# Nanobody against a CII family transcriptional regulator: design notebook

The target is a CII family transcriptional regulator from Burkholderiales, possibly shown here as a single domain. The best-known member of its family, the CII protein of phage lambda, is a DNA-binding activator of transcription.

Target sequence: MTAVSATVAERSRKAQSLALQRISATGQNTIADEIGLSAATVSRWVGEDLERACQVLSAAGLKLVPAEMQCFPPRKVAILMELARDHLNQLETVEQLQWE

The binder is a nanobody, numbered sequentially along the chain rather than by an antibody scheme.

Starting binder sequence: QVQLVESGGGLVQAGGSLRLSCAASESISGFDQLGWFRQAPGPEREFVATIITDNGVTYYRNSVKGRFTISRDNAKNTVYLQMNNMKPEDTAVYYCAAYLVDPSYGGGGEDYWGQGTQVTVSS

Every structure and binding outcome below is a computer prediction; none has been measured.

The site is mostly helical. One stretch runs from target Arg13 to Gln28 and mixes polar residues (Ser17, Gln21, Ser24) with greasy ones (Leu18, Leu20, Ile23). A second, from Ser43 to Gln55, adds Val46 and the acidic Glu48 and Glu51. Loop residues such as Pro66 and Met69 lie at the edge.

In the starting design, binder Gln33 in CDR1 hydrogen-bonds to Ser17 and Gln21, while Ile52 and Tyr59 in CDR2 cover Leu20 and its neighbors. Framework residues contribute too: Phe47 rests against Gln16 and Leu20, Arg61 forms a salt bridge with Glu51, and Asn62 hydrogen-bonds around Arg44, Gly47 and Glu48. Each candidate below is compared with the parent, meaning the best design so far.

## 1. p.Gly107Ala with p.Asp111Gln

Both mutations fall in CDR3 of the starting design. Gly107 makes only light contact with target Met69, and Asp111 grazes Arg13, Lys14 and Ser17.

The candidate is predicted to bind far more weakly, and the starting design remains the parent. The model finds no reliable placement, so there are no new contacts to read. Replacing Asp111 removes a negative charge near two basic residues, which may contribute, but the two mutations cannot be separated.

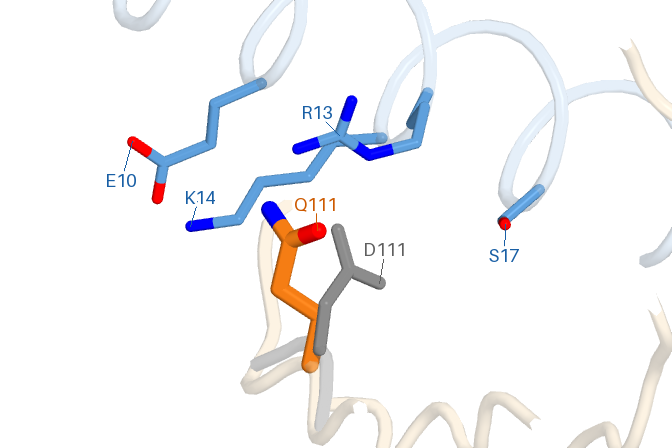
Close-up of p.Asp111Gln laid onto the earlier design's pose, with the old side chain gray, the new one orange, and target residues Glu10, Arg13, Lys14 and Ser17 blue. Here and below, any dashes link polar atoms that lie close in one sampled model; a bond that most other predictions lack is treated as absent in the text.

## 2. p.Tyr59Ser with p.Gly106Trp

Tyr59, in CDR2, lies against target Leu20, Ser24 and Val46, and its side chain hydrogen-bonds to the backbone of Ser24. Gly106, in CDR3, touches Met69 lightly. The candidate swaps a large aromatic for a small polar residue at 59 and does the reverse in size at 106.

The predicted effect is strongly negative, so the parent stands. No dependable pose emerges. Serine is too small to replace tyrosine's broad nonpolar surface, a plausible cause, though the new tryptophan could equally be at fault.

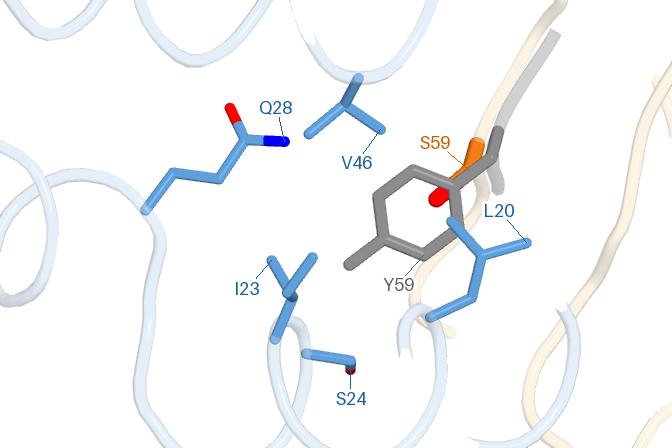
Close-up of p.Tyr59Ser near target residues Leu20, Ile23, Ser24, Gln28 and Val46.

## 3. p.Val57Gln with p.Gly108Asp

Val57, in CDR2, sits against target Ser24. Gly108, in CDR3, has no lasting contact with the target. The mutations bring in a longer polar side chain and a negative charge.

This candidate is predicted to bind more tightly and becomes the new parent, carrying Gln57 and Asp108. Gln57 meets Ser24 only lightly, while Asp108 forms a salt bridge with target Lys63. The attraction of opposite charges may help, but the paired design does not show which mutation matters.

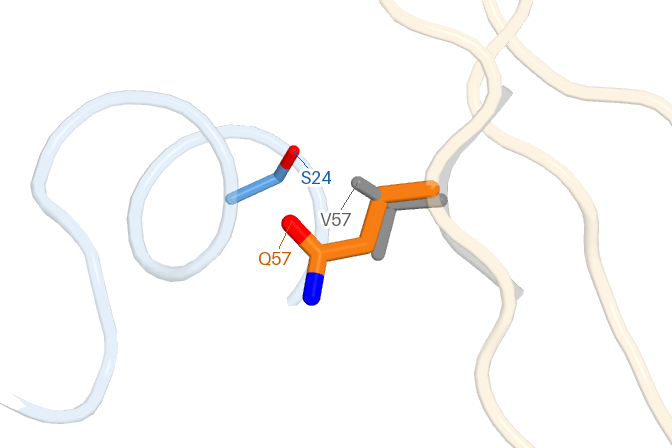
Close-up of p.Val57Gln beside target residue Ser24.

## 4. p.Ile52Ser with p.Gly109Leu

In the new parent, Ile52 of CDR2 packs against target Gln21 and Ser24. Gly109 of CDR3 uses its own backbone to hydrogen-bond with Lys14. One mutation trades a greasy side chain for a small polar one; the other adds a greasy side chain where there was none.

By the model, the candidate is much less likely to bind, and the parent is kept. Its placement is too uncertain to yield contacts. Loss of isoleucine's nonpolar bulk is one possible reason; the leucine is another suspect.

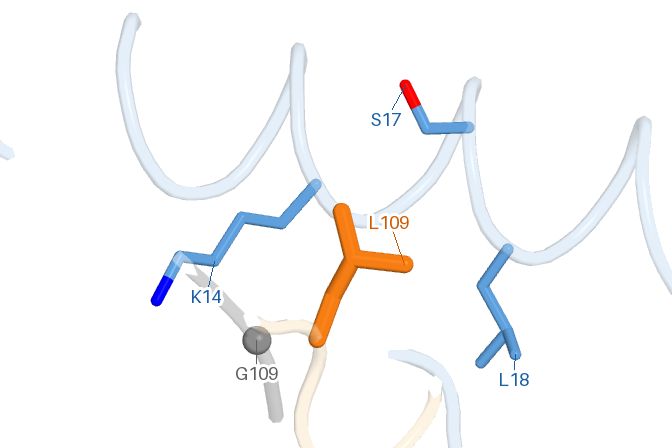
Close-up of p.Gly109Leu near target residues Lys14, Ser17 and Leu18.

## 5. p.Ile52Gln with p.Tyr99Pro

Ile52 again gives up its packing on target Gln21 and Ser24, this time to a longer polar residue. Tyr99, in CDR3, lies against Ser17 and is replaced by proline.

The mutations are together predicted to be highly deleterious, and the parent does not change. Once more the model cannot place the binder with confidence. Glutamine is closer to isoleucine in size than serine is, but it is polar, so a need for a nonpolar side chain at 52 would fit. Proline, which is smaller and more rigid than tyrosine, may also contribute.

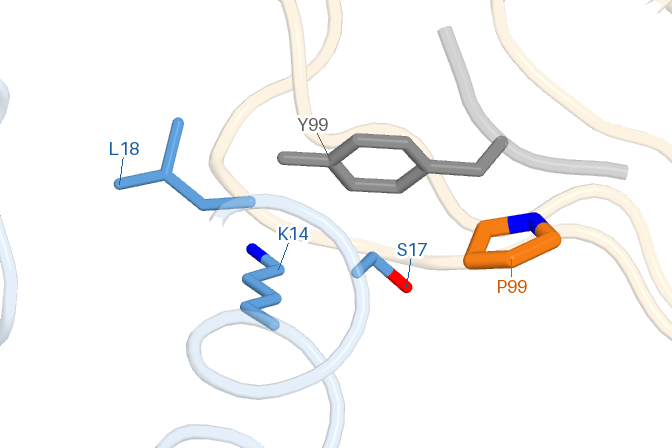
Close-up of p.Tyr99Pro laid onto the earlier design's pose, near target residues Lys14, Ser17 and Leu18.

## 6. p.Gln57Ile with p.Tyr99Asn

Gln57, gained earlier, lightly touches target Ser24; the candidate gives it a branched nonpolar side chain. Tyr99, resting on Ser17, becomes the smaller, polar asparagine.

A large predicted loss follows, leaving the parent in place. No pose is firm enough to interpret. Isoleucine cannot hydrogen-bond through its side chain beside polar Ser24, and asparagine lacks tyrosine's aromatic ring; either change could weaken the fit.

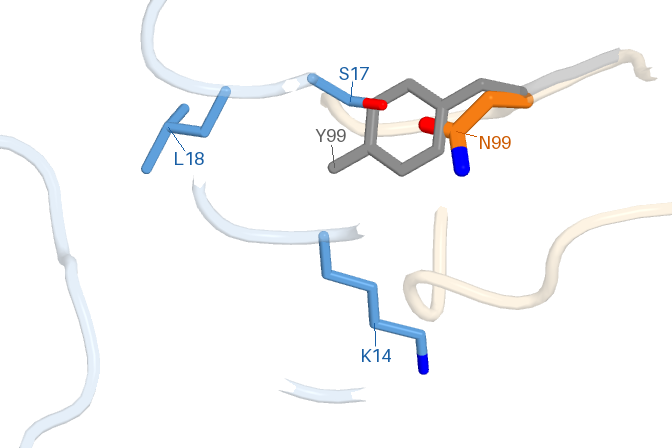
Close-up of p.Tyr99Asn laid onto the earlier design's pose, near target residues Lys14, Ser17 and Leu18.

## 7. p.Asp32Ser with p.Gln33His

These neighbors sit in CDR1. Asp32 brushes target Gln21. Gln33 does more: its side chain hydrogen-bonds to the backbone of Ser17 and to Gln21, and it packs on Ser17.

The candidate is predicted to bind far more weakly, so the parent is retained. The interface is no longer confidently resolved. Histidine is polar too, but differs from glutamine in shape and may not reproduce both hydrogen bonds. The part played by Ser32 remains unknown.

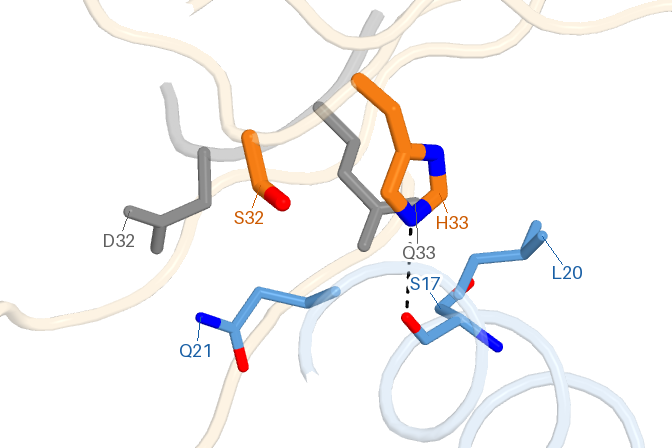
Close-up of p.Gln33His and p.Asp32Ser near target residues Ser17, Leu20 and Gln21.

## 8. p.Asp108Ser with p.Gly109Gln

Both mutations are in CDR3. Asp108 holds the salt bridge to target Lys63, and Gly109 offers only its backbone hydrogen bond to Lys14. The candidate removes the charge and adds a long polar side chain next door.

The predicted effect is positive, and this becomes the parent, now with Gln57, Ser108 and Gln109. Ser108 has no steady contact, but the Gln109 side chain hydrogen-bonds to the backbone of Lys14 and packs against that residue. Elsewhere, Val101 gains packing on Ser17 and Gln21, and Pro103 on Pro66, while Tyr59 loses Ile23. The added contacts plausibly outweigh the lost salt bridge, which is evidently not essential in the model.

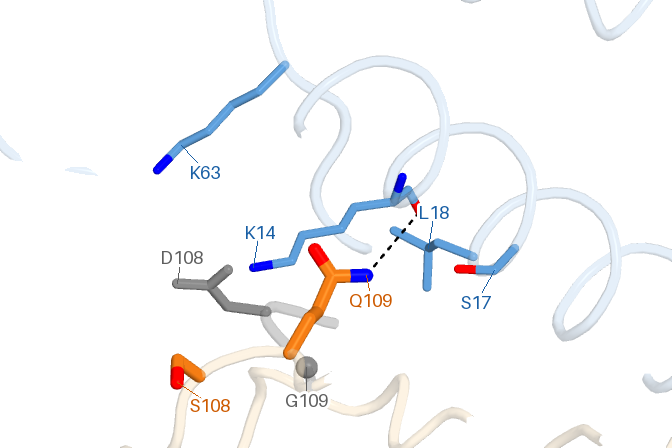
Close-up of p.Gly109Gln and p.Asp108Ser near target residues Lys14, Ser17, Leu18 and Lys63.

## 9. p.Tyr99Phe with p.Gln109Ile

Tyr99 packs on target Ser17; phenylalanine keeps the ring but drops the hydroxyl. Gln109 grips Lys14 by packing and by a side-chain hydrogen bond to its backbone; isoleucine is nonpolar.

The model expects weaker binding, a plain loss rather than a collapse, and the parent stays. Phe99 still packs on Ser17. Ile109 also packs on Lys14, with a hydrogen bond from its own backbone. Gln33 gains a hydrogen bond to Ser17, but Gln57 loses one to Ser24, and Pro103 leaves Pro66 and Met69. Isoleucine's side chain cannot hydrogen-bond, which may account for part of the loss.

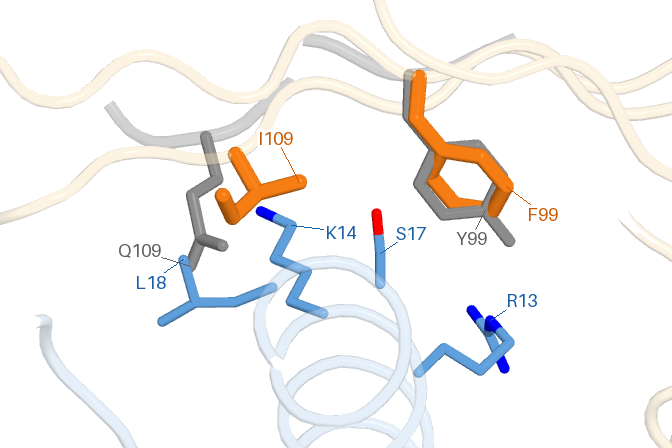
Close-up of p.Gln109Ile and p.Tyr99Phe near target residues Arg13, Lys14, Ser17 and Leu18.

## 10. p.Asp32Asn with p.Ser104Arg

Asp32, in CDR1, has a slight contact with target Gln21, and asparagine removes its charge. Ser104, in CDR3, lightly meets Arg22, Pro66, Glu68 and Met69, and gives way to a long, positively charged side chain.

The pair is predicted to be neutral, and the parent is not replaced. Asn32 still grazes Gln21, while Arg104 finds no steady partner. Asp111 gains packing on Lys14, but Val101 loses Ser17 and Gln21, and Pro103 loses Pro66. These contacts do not explain why the overall prediction holds level.

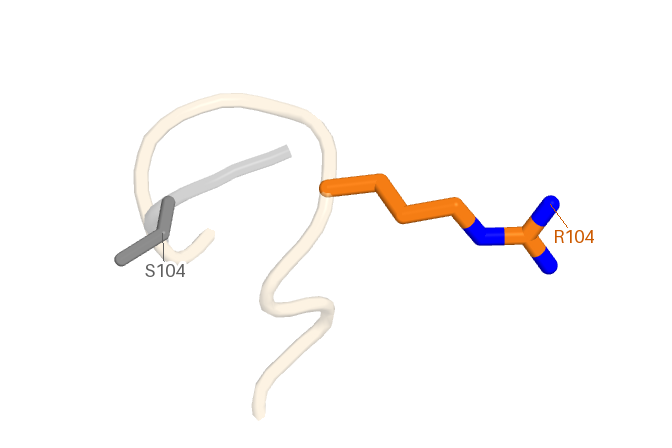
Close-up of p.Ser104Arg with the old binder laid onto the new pose, where no target residue is close enough to be drawn.

## 11. p.Tyr59Phe with p.Tyr99Leu

Tyr59 packs on target Leu20, Ser24 and Val46 and hydrogen-bonds to the backbone of Ser24. Tyr99 packs on Ser17. Each mutation removes a hydroxyl, and the second removes the aromatic ring as well.

The candidate is more likely to bind, by the model, and becomes the parent with Phe59 and Leu99 added. Phe59 gives up the hydrogen bond but packs on Leu20, Ile23, Ser24 and Val46. Leu99 only skims Ser17, while Val101 gains Leu18. A less polar aromatic suits the greasy patch around 59, a likely contributor, though Leu99 arrives at the same time.

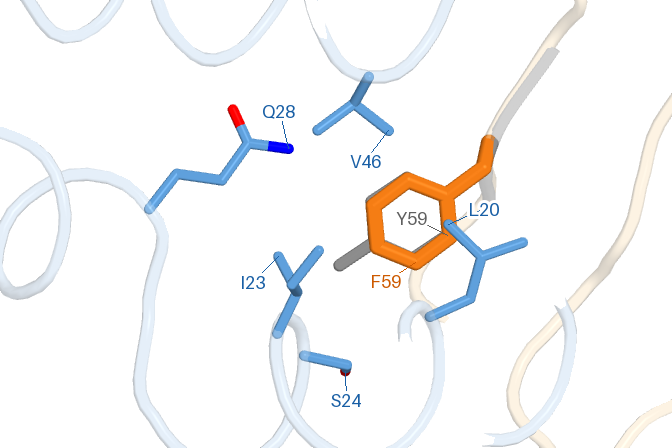
Close-up of p.Tyr59Phe near target residues Leu20, Ile23, Ser24, Gln28 and Val46.

## 12. p.Phe59Gln with p.Leu99Tyr

Phe59 now covers target Leu20, Ile23, Ser24 and Val46, and the candidate makes it polar. Leu99, with its faint contact to Ser17, returns to tyrosine.

A severe predicted loss results, and the parent survives. Gln59 keeps Leu20 and Val46 but not Ile23 or Ser24, Tyr99 has no steady contact, and Gln57 stops packing on Ser24. Putting a polar side chain against a largely nonpolar patch is the likelier problem, since tyrosine at 99 was tolerated in earlier parents.

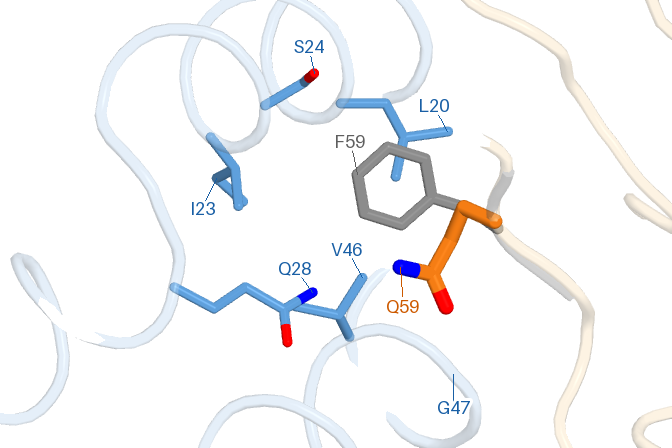
Close-up of p.Phe59Gln near target residues Leu20, Ile23, Ser24, Gln28, Val46 and Gly47.

## 13. p.Gln33Leu with p.Gln109Gly

Gln33 hydrogen-bonds to target Gln21 and the backbone of Ser17, and Gln109 holds Lys14 through packing and hydrogen bonds from both side chain and backbone. The candidate takes away both polar side chains.

It is predicted to bind much more weakly, so nothing is carried forward. No trustworthy pose remains. Leucine is similar in size to glutamine but cannot hydrogen-bond through its side chain, which may hurt at 33. Glycine at 109 occurred in earlier parents, so it seems less likely to explain so large a drop alone.

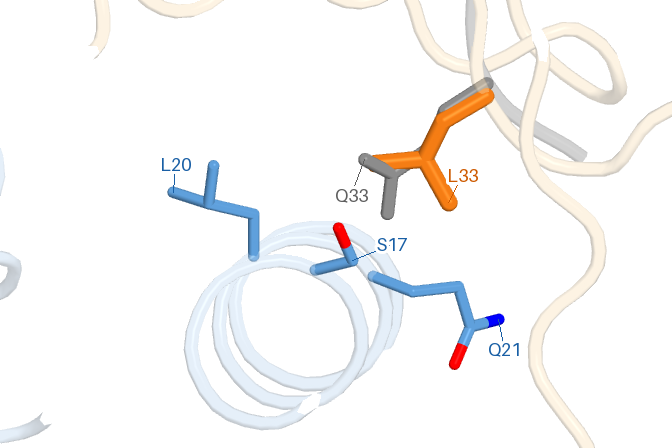
Close-up of p.Gln33Leu near target residues Ser17, Leu20 and Gln21.

## 14. p.Asp32Ser with p.Ile52Lys

Asp32 makes its slight contact with target Gln21, and Ile52 packs on Gln21 and Ser24. The mutations remove a negative charge and introduce a positive one.

The predicted effect is sharply negative, and the parent remains. The model loses a clear binding arrangement. A charged lysine is a poor substitute for nonpolar isoleucine, in keeping with the earlier polar replacements at 52, although each came with a partner.

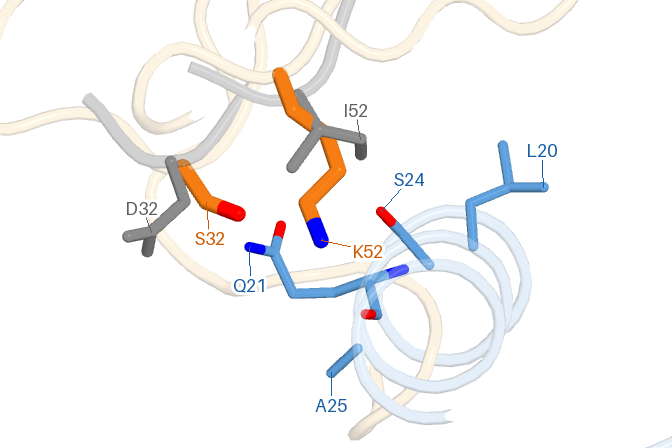
Close-up of p.Ile52Lys and p.Asp32Ser laid onto the earlier design's pose, near target residues Leu20, Gln21, Ser24 and Ala25.

## 15. p.Val101Thr with p.Asp111Ile

Val101, in CDR3, packs on target Ser17, Leu18 and Gln21. Asp111 lightly touches Lys14. Threonine is close to valine in size but more polar; isoleucine replaces a charge with nonpolar bulk.

This candidate is far less likely to bind, according to the model, and the parent is unchanged. The pose is unresolved. Losing the negative charge near Lys14 could matter, as could the added polarity at 101; the pair leaves this open.

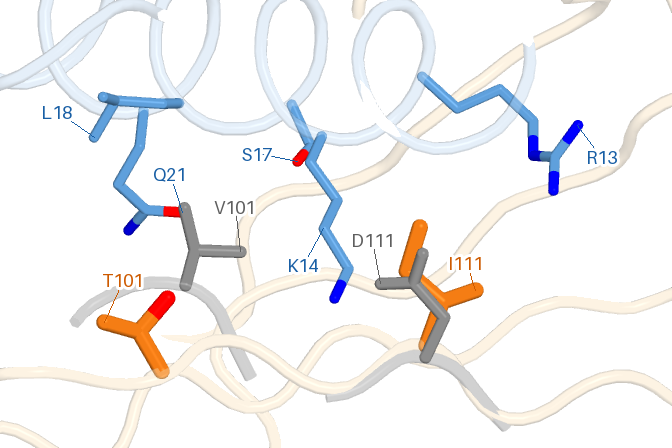
Close-up of p.Val101Thr and p.Asp111Ile laid onto the earlier design's pose, near target residues Arg13, Lys14, Ser17, Leu18 and Gln21.

## 16. p.Phe59Leu with p.Pro103Phe

Phe59 fills the patch formed by target Leu20, Ile23, Ser24 and Val46. Pro103, in CDR3, packs on Pro66 and Met69. One mutation removes an aromatic ring and the other adds one.

Together they are predicted to be strongly deleterious, and the parent holds. No confident arrangement is found. Leucine is nonpolar but smaller than phenylalanine, so it may cover less of the patch; the bulkier residue at 103 may also disturb the loop.

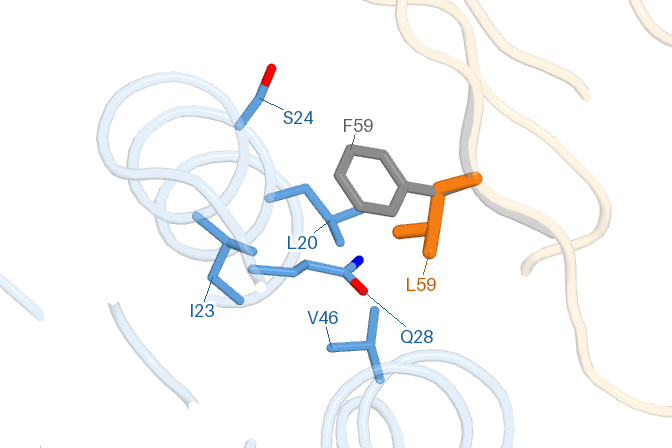
Close-up of p.Phe59Leu laid onto the earlier design's pose, near target residues Leu20, Ile23, Ser24, Gln28 and Val46.

## 17. p.Asp32Gly with p.Val101Glu

Asp32 barely reaches target Gln21, and glycine removes its side chain. Val101 packs on Ser17, Leu18 and Gln21, and glutamate puts a negative charge there.

The model predicts a plain loss, and the parent is kept. Gly32 still grazes Gln21. Glu101 packs on Gln21 alone, Ile52 no longer packs on Gln21, and Gln109 no longer packs on Lys14. A charged side chain is ill suited to nonpolar Leu18, a probable part of the cause.

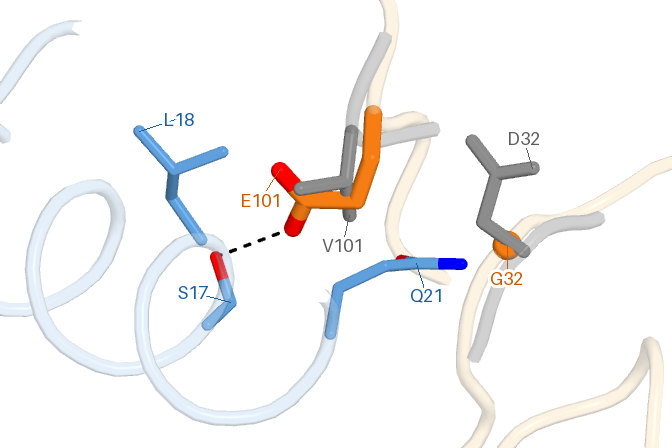
Close-up of p.Val101Glu and p.Asp32Gly near target residues Ser17, Leu18 and Gln21.

## 18. p.Ile52Gln with p.Gln109Trp

Ile52 packs on target Gln21 and Ser24; glutamine is tried here again, with a different partner. Gln109 packs on Lys14 and hydrogen-bonds to it through both side chain and backbone, and is replaced by bulky tryptophan.

The candidate is predicted to bind far more weakly, and the parent stands. Its pose cannot be read with confidence. Polarity at 52 is again a reasonable suspect, while tryptophan may be too large to take glutamine's place beside Lys14.

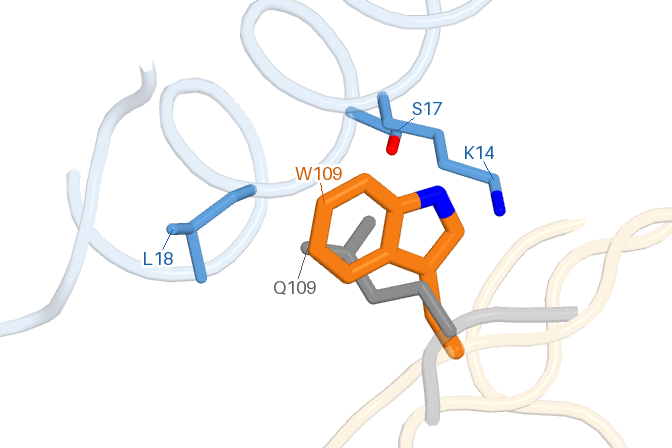
Close-up of p.Gln109Trp laid onto the earlier design's pose, near target residues Lys14, Ser17 and Leu18.

## Overall best design

The best design is the parent set by p.Tyr59Phe with p.Tyr99Leu. Relative to the start it carries p.Val57Gln, p.Gly108Ser, p.Gly109Gln, p.Tyr59Phe and p.Tyr99Leu. It is predicted to bind much more tightly than the starting design, with moderate confidence in its interface.

Final binder sequence: QVQLVESGGGLVQAGGSLRLSCAASESISGFDQLGWFRQAPGPEREFVATIITDNGQTFYRNSVKGRFTISRDNAKNTVYLQMNNMKPEDTAVYYCAALLVDPSYGGSQEDYWGQGTQVTVSS

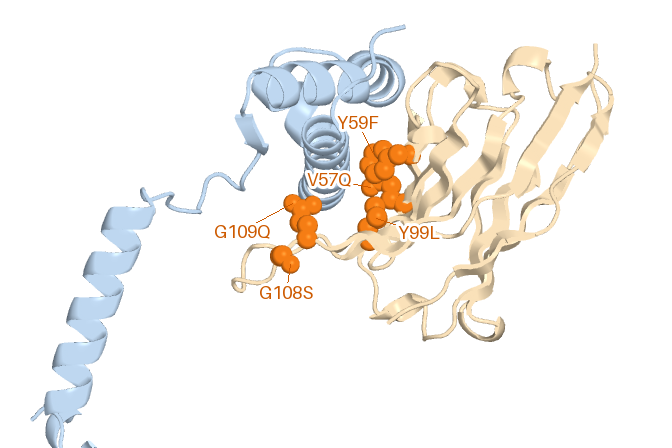
The whole final complex, with the target pale blue, the binder pale orange, and side chains that differ from the start shown as orange spheres.

## What this target wants from a binder

The predictions favor a nonpolar center with polar contacts around it. At binder position 59, a large aromatic suits target Leu20, Ile23 and Val46: phenylalanine appears in the best design, tyrosine serves earlier parents, and serine, glutamine and leucine all appear in losing pairs. At 52, isoleucine is the residue to keep, since serine, glutamine and lysine each accompany a large predicted loss. Val101 also looks worth keeping against Ser17, Leu18 and Gln21; threonine and glutamate both fare worse in pairs.

Around that center, glutamine is favored at three positions. Gln33 reaches Ser17 and Gln21, Gln57 hydrogen-bonds to Ser24, and Gln109 holds Lys14. Histidine or leucine at 33, isoleucine at 57, and leucine, isoleucine or tryptophan at 109 all belong to weaker candidates. Position 99 is less clear: leucine is in the best design and tyrosine works in earlier parents, while proline and asparagine coincide with large losses. At 108, serine replaces aspartate in a winning pair, so the salt bridge to Lys63 seems dispensable.

Asp111 is best left alone, as both of its replacements accompany large losses despite its light contacts. The framework contacts of Phe47, Arg61 and Asn62 persist in the final design but are never varied, so their importance is assumed rather than tested. Above all, the predictions advise against polar or charged side chains at 52 and 59, and against trading away the glutamines at 33 and 109. Because every candidate changes two residues at once, these remain leanings, not proven rules.